A minibinder for the GRIP domain-containing protein of Hepatospora eriocheir

The target is a GRIP domain-containing protein from Hepatospora eriocheir; the sequence used here may be one domain of it.

Target sequence: MEREDQLIQEIKNLNKTIEDQKIKMNEMNINQLQKNEEINDLNAKLNLLMRENIELKKFKSLSENKLQSQKLRFEVELRKKDVFIHEFKSGSTQDKKQMLNDHLNYYKTQNSILMRFVDLLSKQVNIDCDILKGLCSICKSVNDPFLENFINKIIEDVTNKDTTTIKDIEEKLNKI

Starting binder sequence: SLREAFREFLEALQKSMEVVMEASEGDATEESIIEIMDVKDGVLDGLADFIIMIVEEREEEEEEEE

Modelled complex:
């Protein structure tokens, strides 16, 4: 009698403990789901901020490189003008005429190369390797690493018969 | 935009061709060559801006694929 009553009470106590544990487990599961949702929201915000940071770093790097290239180009062009002025002053009359004609022909050649480049882009034809070499020579004369790297990339693609970069340029210009 | 950069480059190039043609039709002078050098600076700035815009648009397209 007393032993059976003790066992019945122990069973009741165990059932209550089991029920309390089930409640706690459910609360922990709900808390875990809430934390998982918060983690997902934080990860989404982190991804957006990381993308924005990458874009800002790219913009800053491009702006710094553009400014450095402009500075170098300005210094080179100013020096070229100074050299031209000094050489022109010290030449004979015939030497002066020859210098003027040589410079004029040089700029005619540069303009012809640039117009050929524009013409090829406008007509959606493959860019000739000789025209790209001429553009590379012009880019080197102004000491602009962005232009030089771009033209060298195009020359490399043409040499390897890879037209991806040129085709992308042609497609973008057709939308103009 | 790329279209604006291309237009600015073309305008600079057209001006360079006009200045060089005018110097070719007359007697070229020291001042004529300096003017051509100044206009050349504008052409190369326009070309640089155009090429930079092409590179930036290509990089944006590559990032969107990810």
């Amino acid at each position: 009698m007393e032993r059976e009553d003790q066992l019945i009470q122990e069973i009741k106590n165990l059932n209550k403990t089991i029920e309390d544990q089930k409640i706690k487990m459910n609360e922990m599961n709900i808390n875990q789901l809430q934390k998982n949702e918060e983690i997902n929201d934080l990860n989404a915000k982190l991804n957006l901020l990381m993308r924005e940071n990458i874009e800002l770093k790219k913009f800053k790097s491009l702006s710094e490189n553009k400014l450095q290239s402009q500075k170098l180009r300005f210094e080179v062009e100013l020096r070229k003008k100074d050299v031209f002025i000094h050489e022109f002053k010290s030449g004979s009359t015939q030497d002066k005429k020859q210098m003027l004609n040589d410079h004029l022909n040089y700029y005619k050649t540069q303009n012809s190369i640039l117009m050929r480049f524009v013409d090829l882009l406008s007509k959606q034809v493959n860019i000739d390797c000789d025209i790209l070499k001429g553009l590379c020579s012009i880019c080197k004369s102004v000491n602009d690493p962005f232009l030089e790297n771009f033209i060298n990339k195009i020359i490399e693609d043409v040499t390897n018969k890879d037209t991806t970069t040129i085709k992308d340029i042609e497609e973008k210009l057709n939308k103009i | 935009s790329l279209r604006e950069a291309f237009r600015e480059f073309l305008e600079a190039l057209q001006k360079s061709m006009e200045v060089v043609m005018e110097a070719s039709e007359g007697d070229a002078t020291e001042e004529s060559i300096i003017e051509i050098m100044d206009v050349k600076d504008g052409v190369l700035d326009g070309l640089a801006d155009f090429i930079i815009m092409i590179v930036e648009e290509r990089e944006e397209e590559e990032e969107e694929e990810e």

Every structure, contact and binding effect described here comes from computer modelling, and none of it is an experimental finding.

Would I33F and I34Y together make the binder better? Prediction: probably not; it looks far worse. Both positions are on the binder's helix 2. I33 packs against the target's F84, H103 and L104, while I34 packs against F84 and I85. With the mutations in place, the model cannot settle on a way to dock the pair. Both new side chains are bulkier than isoleucine, so crowding is a reasonable inference. The starting design remains the working design.

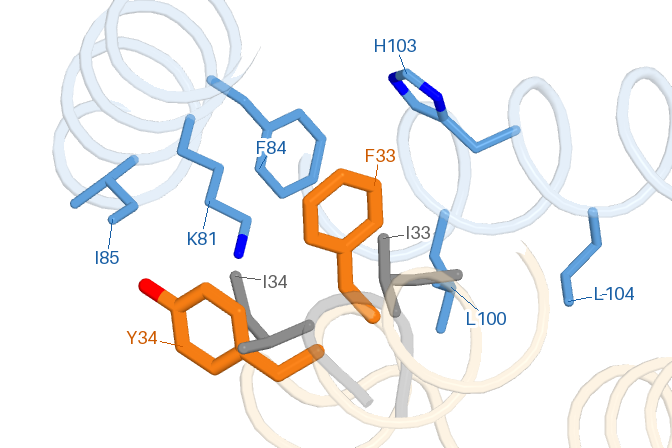
Close-up of I33F and I34Y with the target's K81, F84, I85, L100, H103 and L104; the old side chains are gray, the new ones orange and the target's residues blue. These views use one predicted model apiece and draw its polar contacts as dashes; the description keeps to bonds found in a majority of the models.

Do D38N and K40A, both on helix 2, improve, impair or maintain binding? Prediction: likely improve. D38 forms a salt bridge with the target's K81, and N38 replaces it with a hydrogen bond to the same lysine. K40 lies against the target's Y107 and Q110; A40 keeps only Y107. Elsewhere, E61 gains a salt bridge with K172, while D49 loses its own with K66. One inference is that the two neutral side chains are cheaper to bury than the charged ones, though the mutations were not separated. Both carry forward into the working design.

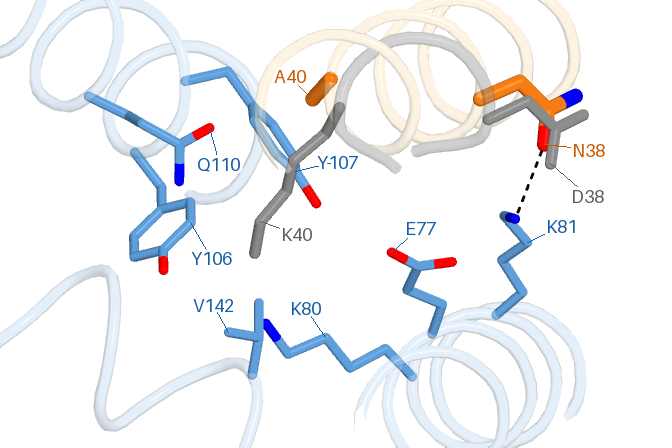
Close-up of K40A and D38N with the target's E77, K80, K81, Y106, Y107, Q110 and V142.

In which direction do S24T, near the end of helix 1, and I34D, on helix 2, shift affinity for the target? Prediction: downward; affinity likely drops a great deal. S24 hydrogen-bonds to the target's K108, and I34 sits against F84 and I85. The mutated binder has no reliable modelled placement, so its new contacts cannot be read. The likelier culprit, by inference, is I34D, which puts a negative charge where the target offers greasy side chains. The working design stays as it was.

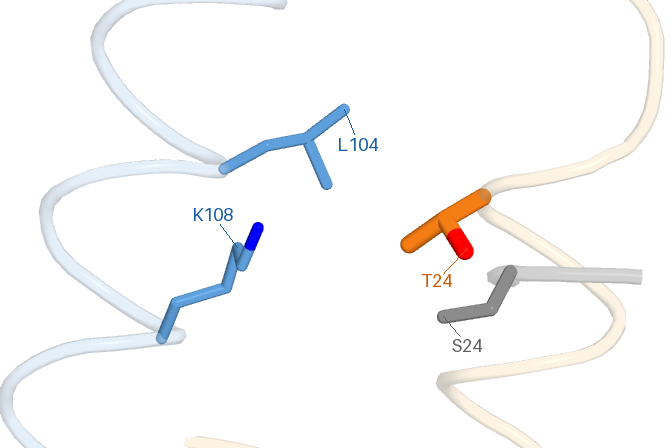
Close-up of S24T with the target's L104 and K108.

Consider A23M on helix 1 with I51F and E59A on helix 2. Do they raise, lower or preserve binding to the target? Prediction: they lower it, by a wide margin. A23 only grazes the target's L104 and E59 only grazes L62, but I51 packs firmly against L147 and F150. The model again finds no dependable docking. M23 and F51 are both larger than what they replace, so a tight fit may have been disturbed, but the three mutations cannot be told apart. None is kept.

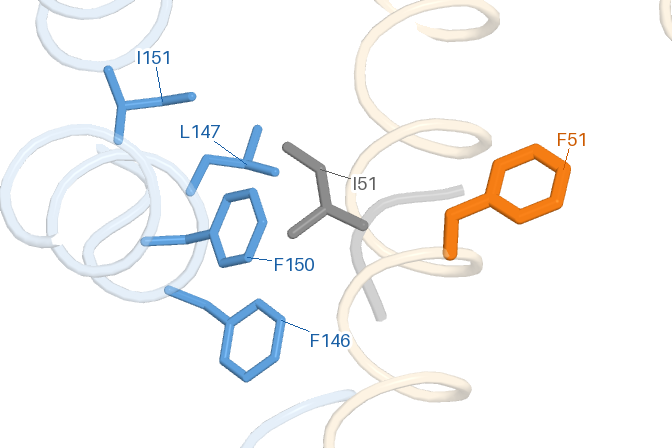
Close-up of I51F, laid onto the earlier design's pose, with the target's F146, L147, F150 and I151.

Had the working design carried A28G, in the loop, and E61K, on helix 2, would it have held the target more firmly? Prediction: no, far less firmly. A28 has a slight contact with the target's L100, which G28 retains. E61 forms a salt bridge with K172 although the acidic D168 is also close; K61 has no lasting contact. The binder moves in the model, and L2 and F6 lose their packing on K172 and L173. By inference, a lysine facing K172 swaps attraction for repulsion. The working design is unchanged.

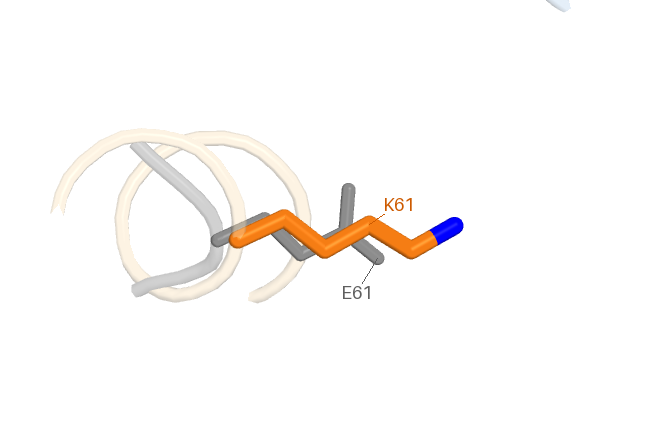
Close-up of E61K, with the old binder laid onto the new pose and no target residue near enough to be drawn.

Does the pair I33F and A48Y, both on helix 2, favour binding or disfavour it? Prediction: disfavours it, strongly. F33 keeps the target's F84, L100 and H103 but gives up L104. A48 packs on L147; Y48 reaches further, touching Q70, D144, F146 and L147 and hydrogen-bonding to the backbone of K66. Yet E30 and I34 lose their packing on F84, and M37 loses K80. Perhaps the large tyrosine, in place of a small alanine, props the helix away from its neighbours. Neither mutation is kept.

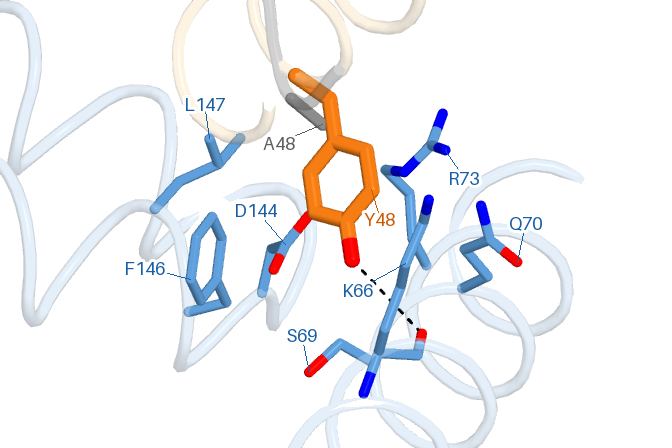
Close-up of A48Y with the target's K66, S69, Q70, R73, D144, F146 and L147.

Would I34L, D41S and R58L, all on helix 2, make the binder better? Prediction: probably, yes. L34 packs on the target's F84 and I85 just as I34 did. D41 has a salt bridge with K81 but also sits near the acidic E77; S41 only brushes E77. R58 gives up a salt bridge with D168, and L58 merely touches T165. The gain may come partly from removing the repulsion between D41 and E77, though nothing here isolates it. All three mutations join the working design.

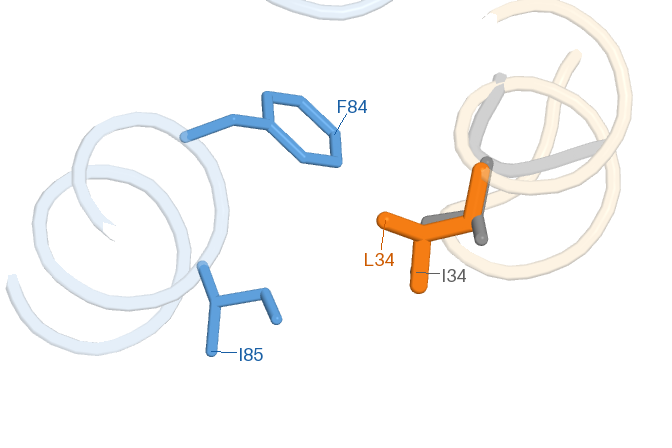
Close-up of I34L with the target's F84 and I85.

Do A23P on helix 1 and S41Q on helix 2 improve, impair or maintain binding? Prediction: likely impair, and badly. Neither starting residue does much at the interface: A23 skims the target's L104 and S41 skims E77. Even so, the modelled complex loses any trustworthy arrangement. Proline is known to disrupt helices, so A23P is a plausible cause by inference, although S41Q was never tried alone. The working design keeps A23 and S41.

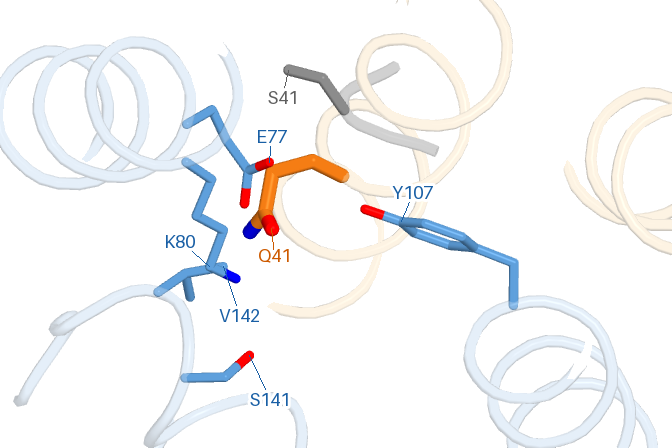
Close-up of S41Q, laid onto the earlier design's pose, with the target's E77, K80, Y107, S141 and V142.

In which direction do S24A on helix 1 and I51R on helix 2 shift affinity? Prediction: downward; affinity likely drops. A24 loses the hydrogen bond to the target's K108 and keeps only light touches on K108 and L104. I51 packs on L147 and F150, whereas R51 finds no lasting partner. L2, F6 and L44 also each lose a packing contact. A charged arginine suits that oily pocket poorly, which is the likeliest inference for the loss. Neither mutation is carried forward.

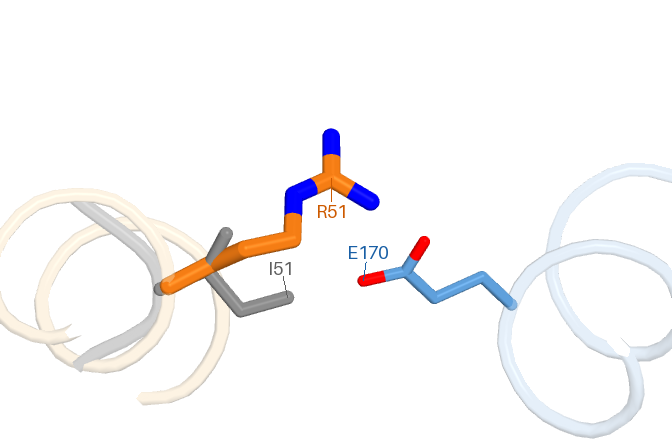
Close-up of I51R, with the old binder laid onto the new pose and the target's E170.

Consider V20S on helix 1 with E30D and D49F on helix 2. Do they raise, lower or preserve binding? Prediction: they lower it, by a lot. V20 packs on the target's K108, E30 lies against F84 and F88, and D49 forms a salt bridge with K66. With all three changed, no believable docking emerges. D49F removes the negative charge that answers K66, which may contribute, but the three effects are not separable. The working design stands.

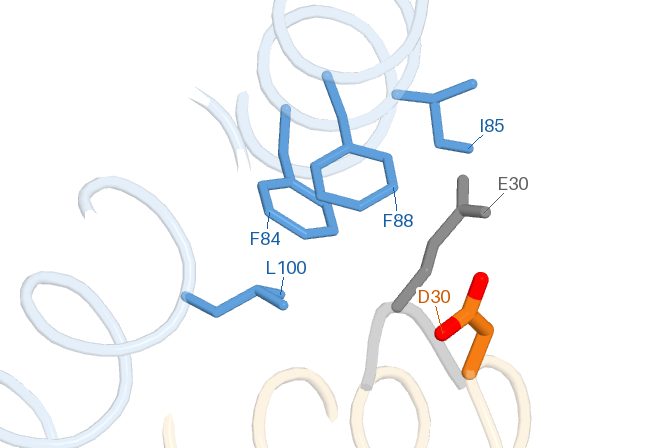
Close-up of E30D, laid onto the earlier design's pose, with the target's F84, I85, F88 and L100.

Had E30Y, A40K and L44E, all on helix 2, been present, would the binder have held on more firmly? Prediction: no, less firmly. This is surprising from the contacts. Y30 packs on the target's F84, I85 and F88, one more residue than E30 reaches. K40 regains Q110 and adds a hydrogen bond to N111, while E44 keeps V142 and gains a salt bridge with K80. The only listed loss is L34's packing on I85. The contacts do not explain the result, and the working design is kept.

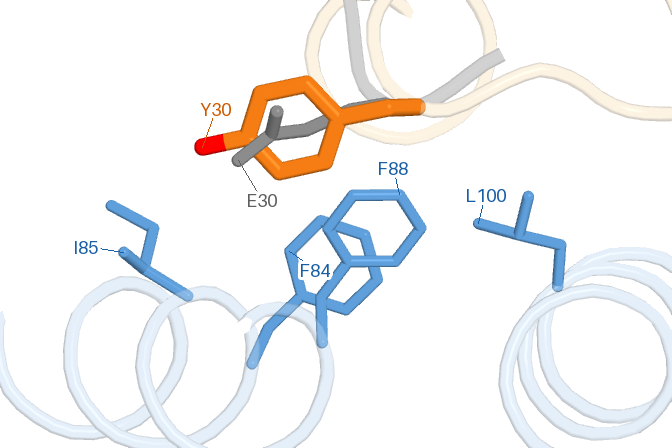
Close-up of E30Y with the target's F84, I85, F88 and L100.

Does the set L13I on helix 1, with V43L and L58E on helix 2, favour binding or disfavour it? Prediction: disfavours it, strongly. L13 packs on the target's N111, L114 and M115, but I13 only grazes L114. V43's faint touch on L114 disappears in L43, and E58 trades a light contact with T165 for one with K172. The binder also shifts, and E63 loses its salt bridge with K58. The weakened packing at position 13 is a reasonable suspect, not a proven one. None of the three is kept.

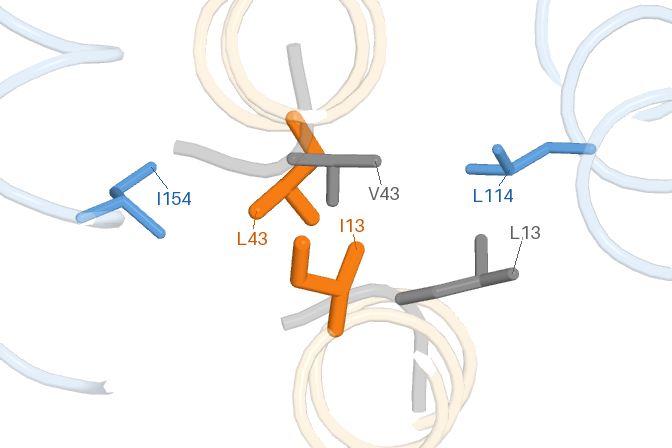
Close-up of L13I and V43L, with the old binder laid onto the new pose and the target's L114 and I154.

Would S24A on helix 1 and E65N, near the end of helix 2, make the binder better? Prediction: probably not; it looks essentially unchanged. A24 gives up the hydrogen bond to the target's K108 for light contact with K108 and L104. Position 65 has no lasting contact before or after. F9 gains packing on L114 and E57 on K172, which may offset the lost hydrogen bond. With no clear gain, the working design stays in place.

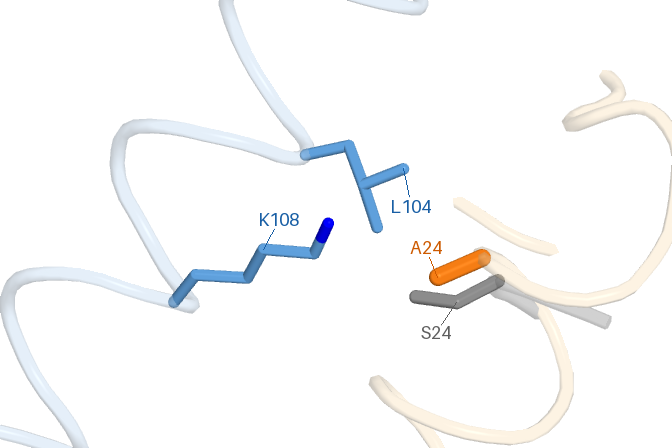
Close-up of S24A with the target's L104 and K108.

Do M17Q on helix 1, and I36W and F50M on helix 2, improve, impair or maintain binding? Prediction: likely impair, severely. Q17 swaps packing on the target's N111 and M115 for a hydrogen bond to N111. W36 still packs on Y107, as I36 does. F50 packs on L121 and L173, while M50 only skims F117 and L173. I33 and I54 each lose a contact too. Less greasy packing at positions 17 and 50 fits the drop, as an inference. The working design is unchanged.

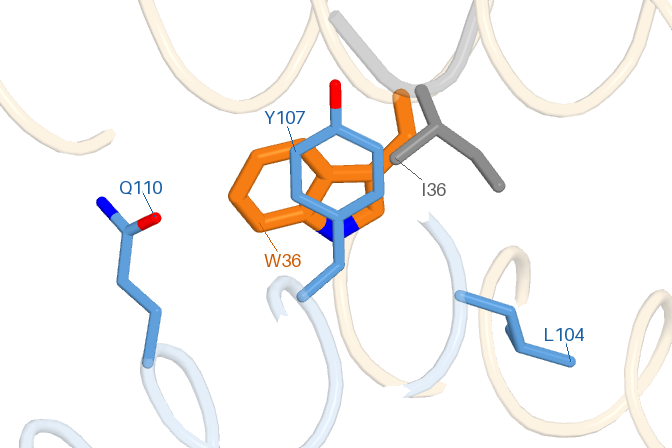
Close-up of I36W with the target's L104, Y107 and Q110.

In which direction do A48G, F50Y and L58Y, all on helix 2, shift affinity? Prediction: downward; affinity likely drops. G48 loses A48's packing on the target's L147, keeping faint touches there and on R73. Y50 holds L173 but lets go of L121. Y58 gains packing on D168, and S41 gains E77, while F6 loses both V118 and L173. Tyrosine's polar hydroxyl may suit the greasy site at position 50 less well than plain phenylalanine. The mutations are set aside.

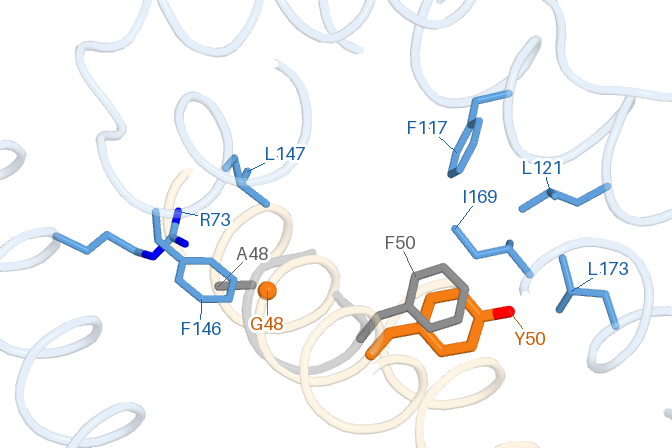
Close-up of F50Y and A48G with the target's R73, F117, L121, F146, L147, I169 and L173.

Consider A28S in the loop with N38H on helix 2. Do they raise, lower or preserve binding? Prediction: they lower it, substantially. A28 makes only slight contact with the target's L100, while N38 hydrogen-bonds to K81. After the change, the model offers no docking firm enough to interpret, so the contacts cannot say which mutation matters or why. Both residues stay as they are in the working design.

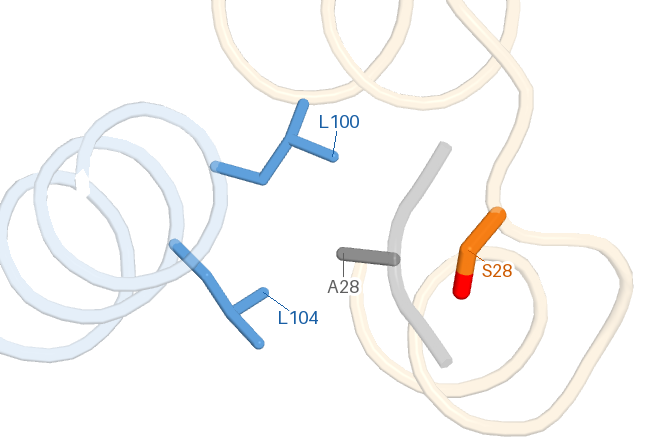
Close-up of A28S, laid onto the earlier design's pose, with the target's L100 and L104.

Had A28P in the loop, with V55I and E57W on helix 2, been present, would the binder have held on more firmly? Prediction: no, about as firmly as before. P28 packs on the target's L100, N101 and L104, and W57 covers D168, I169 and K172, where E57 only touched K172. Against that, I55 keeps F150 but loses F146, and E61 loses its salt bridge with K172. The gains and losses may simply cancel. These mutations are not carried forward.

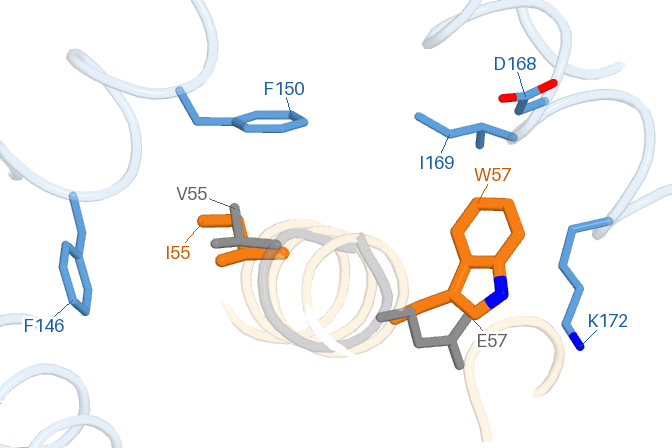
Close-up of V55I and E57W with the target's F146, F150, D168, I169 and K172.

The best design overall is therefore the one that combines D38N, K40A, I34L, D41S and R58L. It is predicted to bind far better than the starting design.

Final binder sequence: SLREAFREFLEALQKSMEVVMEASEGDATEESILEIMNVASGVLDGLADFIIMIVEELEEEEEEEE

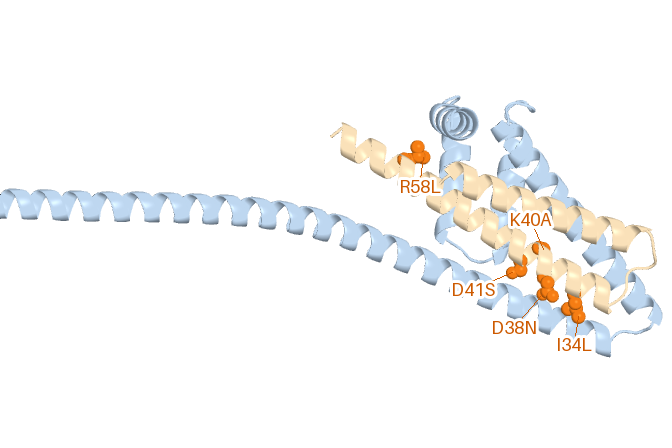
The whole final complex, with the target in pale blue, the binder in pale orange and the side chains that differ from the start shown as orange spheres.

What does this target want from a binder? The predictions favor two helices with greasy faces. On helix 1, L2, F6, F9, L10, L13 and M17 line up along the target's K172, L173, V118, L114, M115 and N111. Keep these hydrophobic; the sets that changed L13 or M17 are predicted to do much worse.

On helix 2, I33, L34, I36 and M37 cover the region around the target's F84, I85, L104 and Y107. Position 34 accepts leucine within a winning set, while the sets with tyrosine or aspartate there fail. Further along, L44, A48, F50, I51, I54 and V55 meet V142, L147, L121, L173, F150 and I169. Keep alanine at 48, phenylalanine at 50 and isoleucine at 51, since every set that altered them is predicted to be worse.

Charge works best where it has a clear partner: D45 with the target's R73, D49 with K66, and E61 with K172. Reversing E61 came with a large predicted loss. Near K81 and E77, by contrast, the better designs carry neutral N38, A40 and S41. S24's hydrogen bond to K108 looks dispensable, since losing it alongside E65N changes little in the predictions.

Avoid charge in the greasy pockets, proline within helix 1, and the assumption that more contacts mean a stronger predicted affinity. Most mutations came in groups, so these are leanings, not rules for single residues.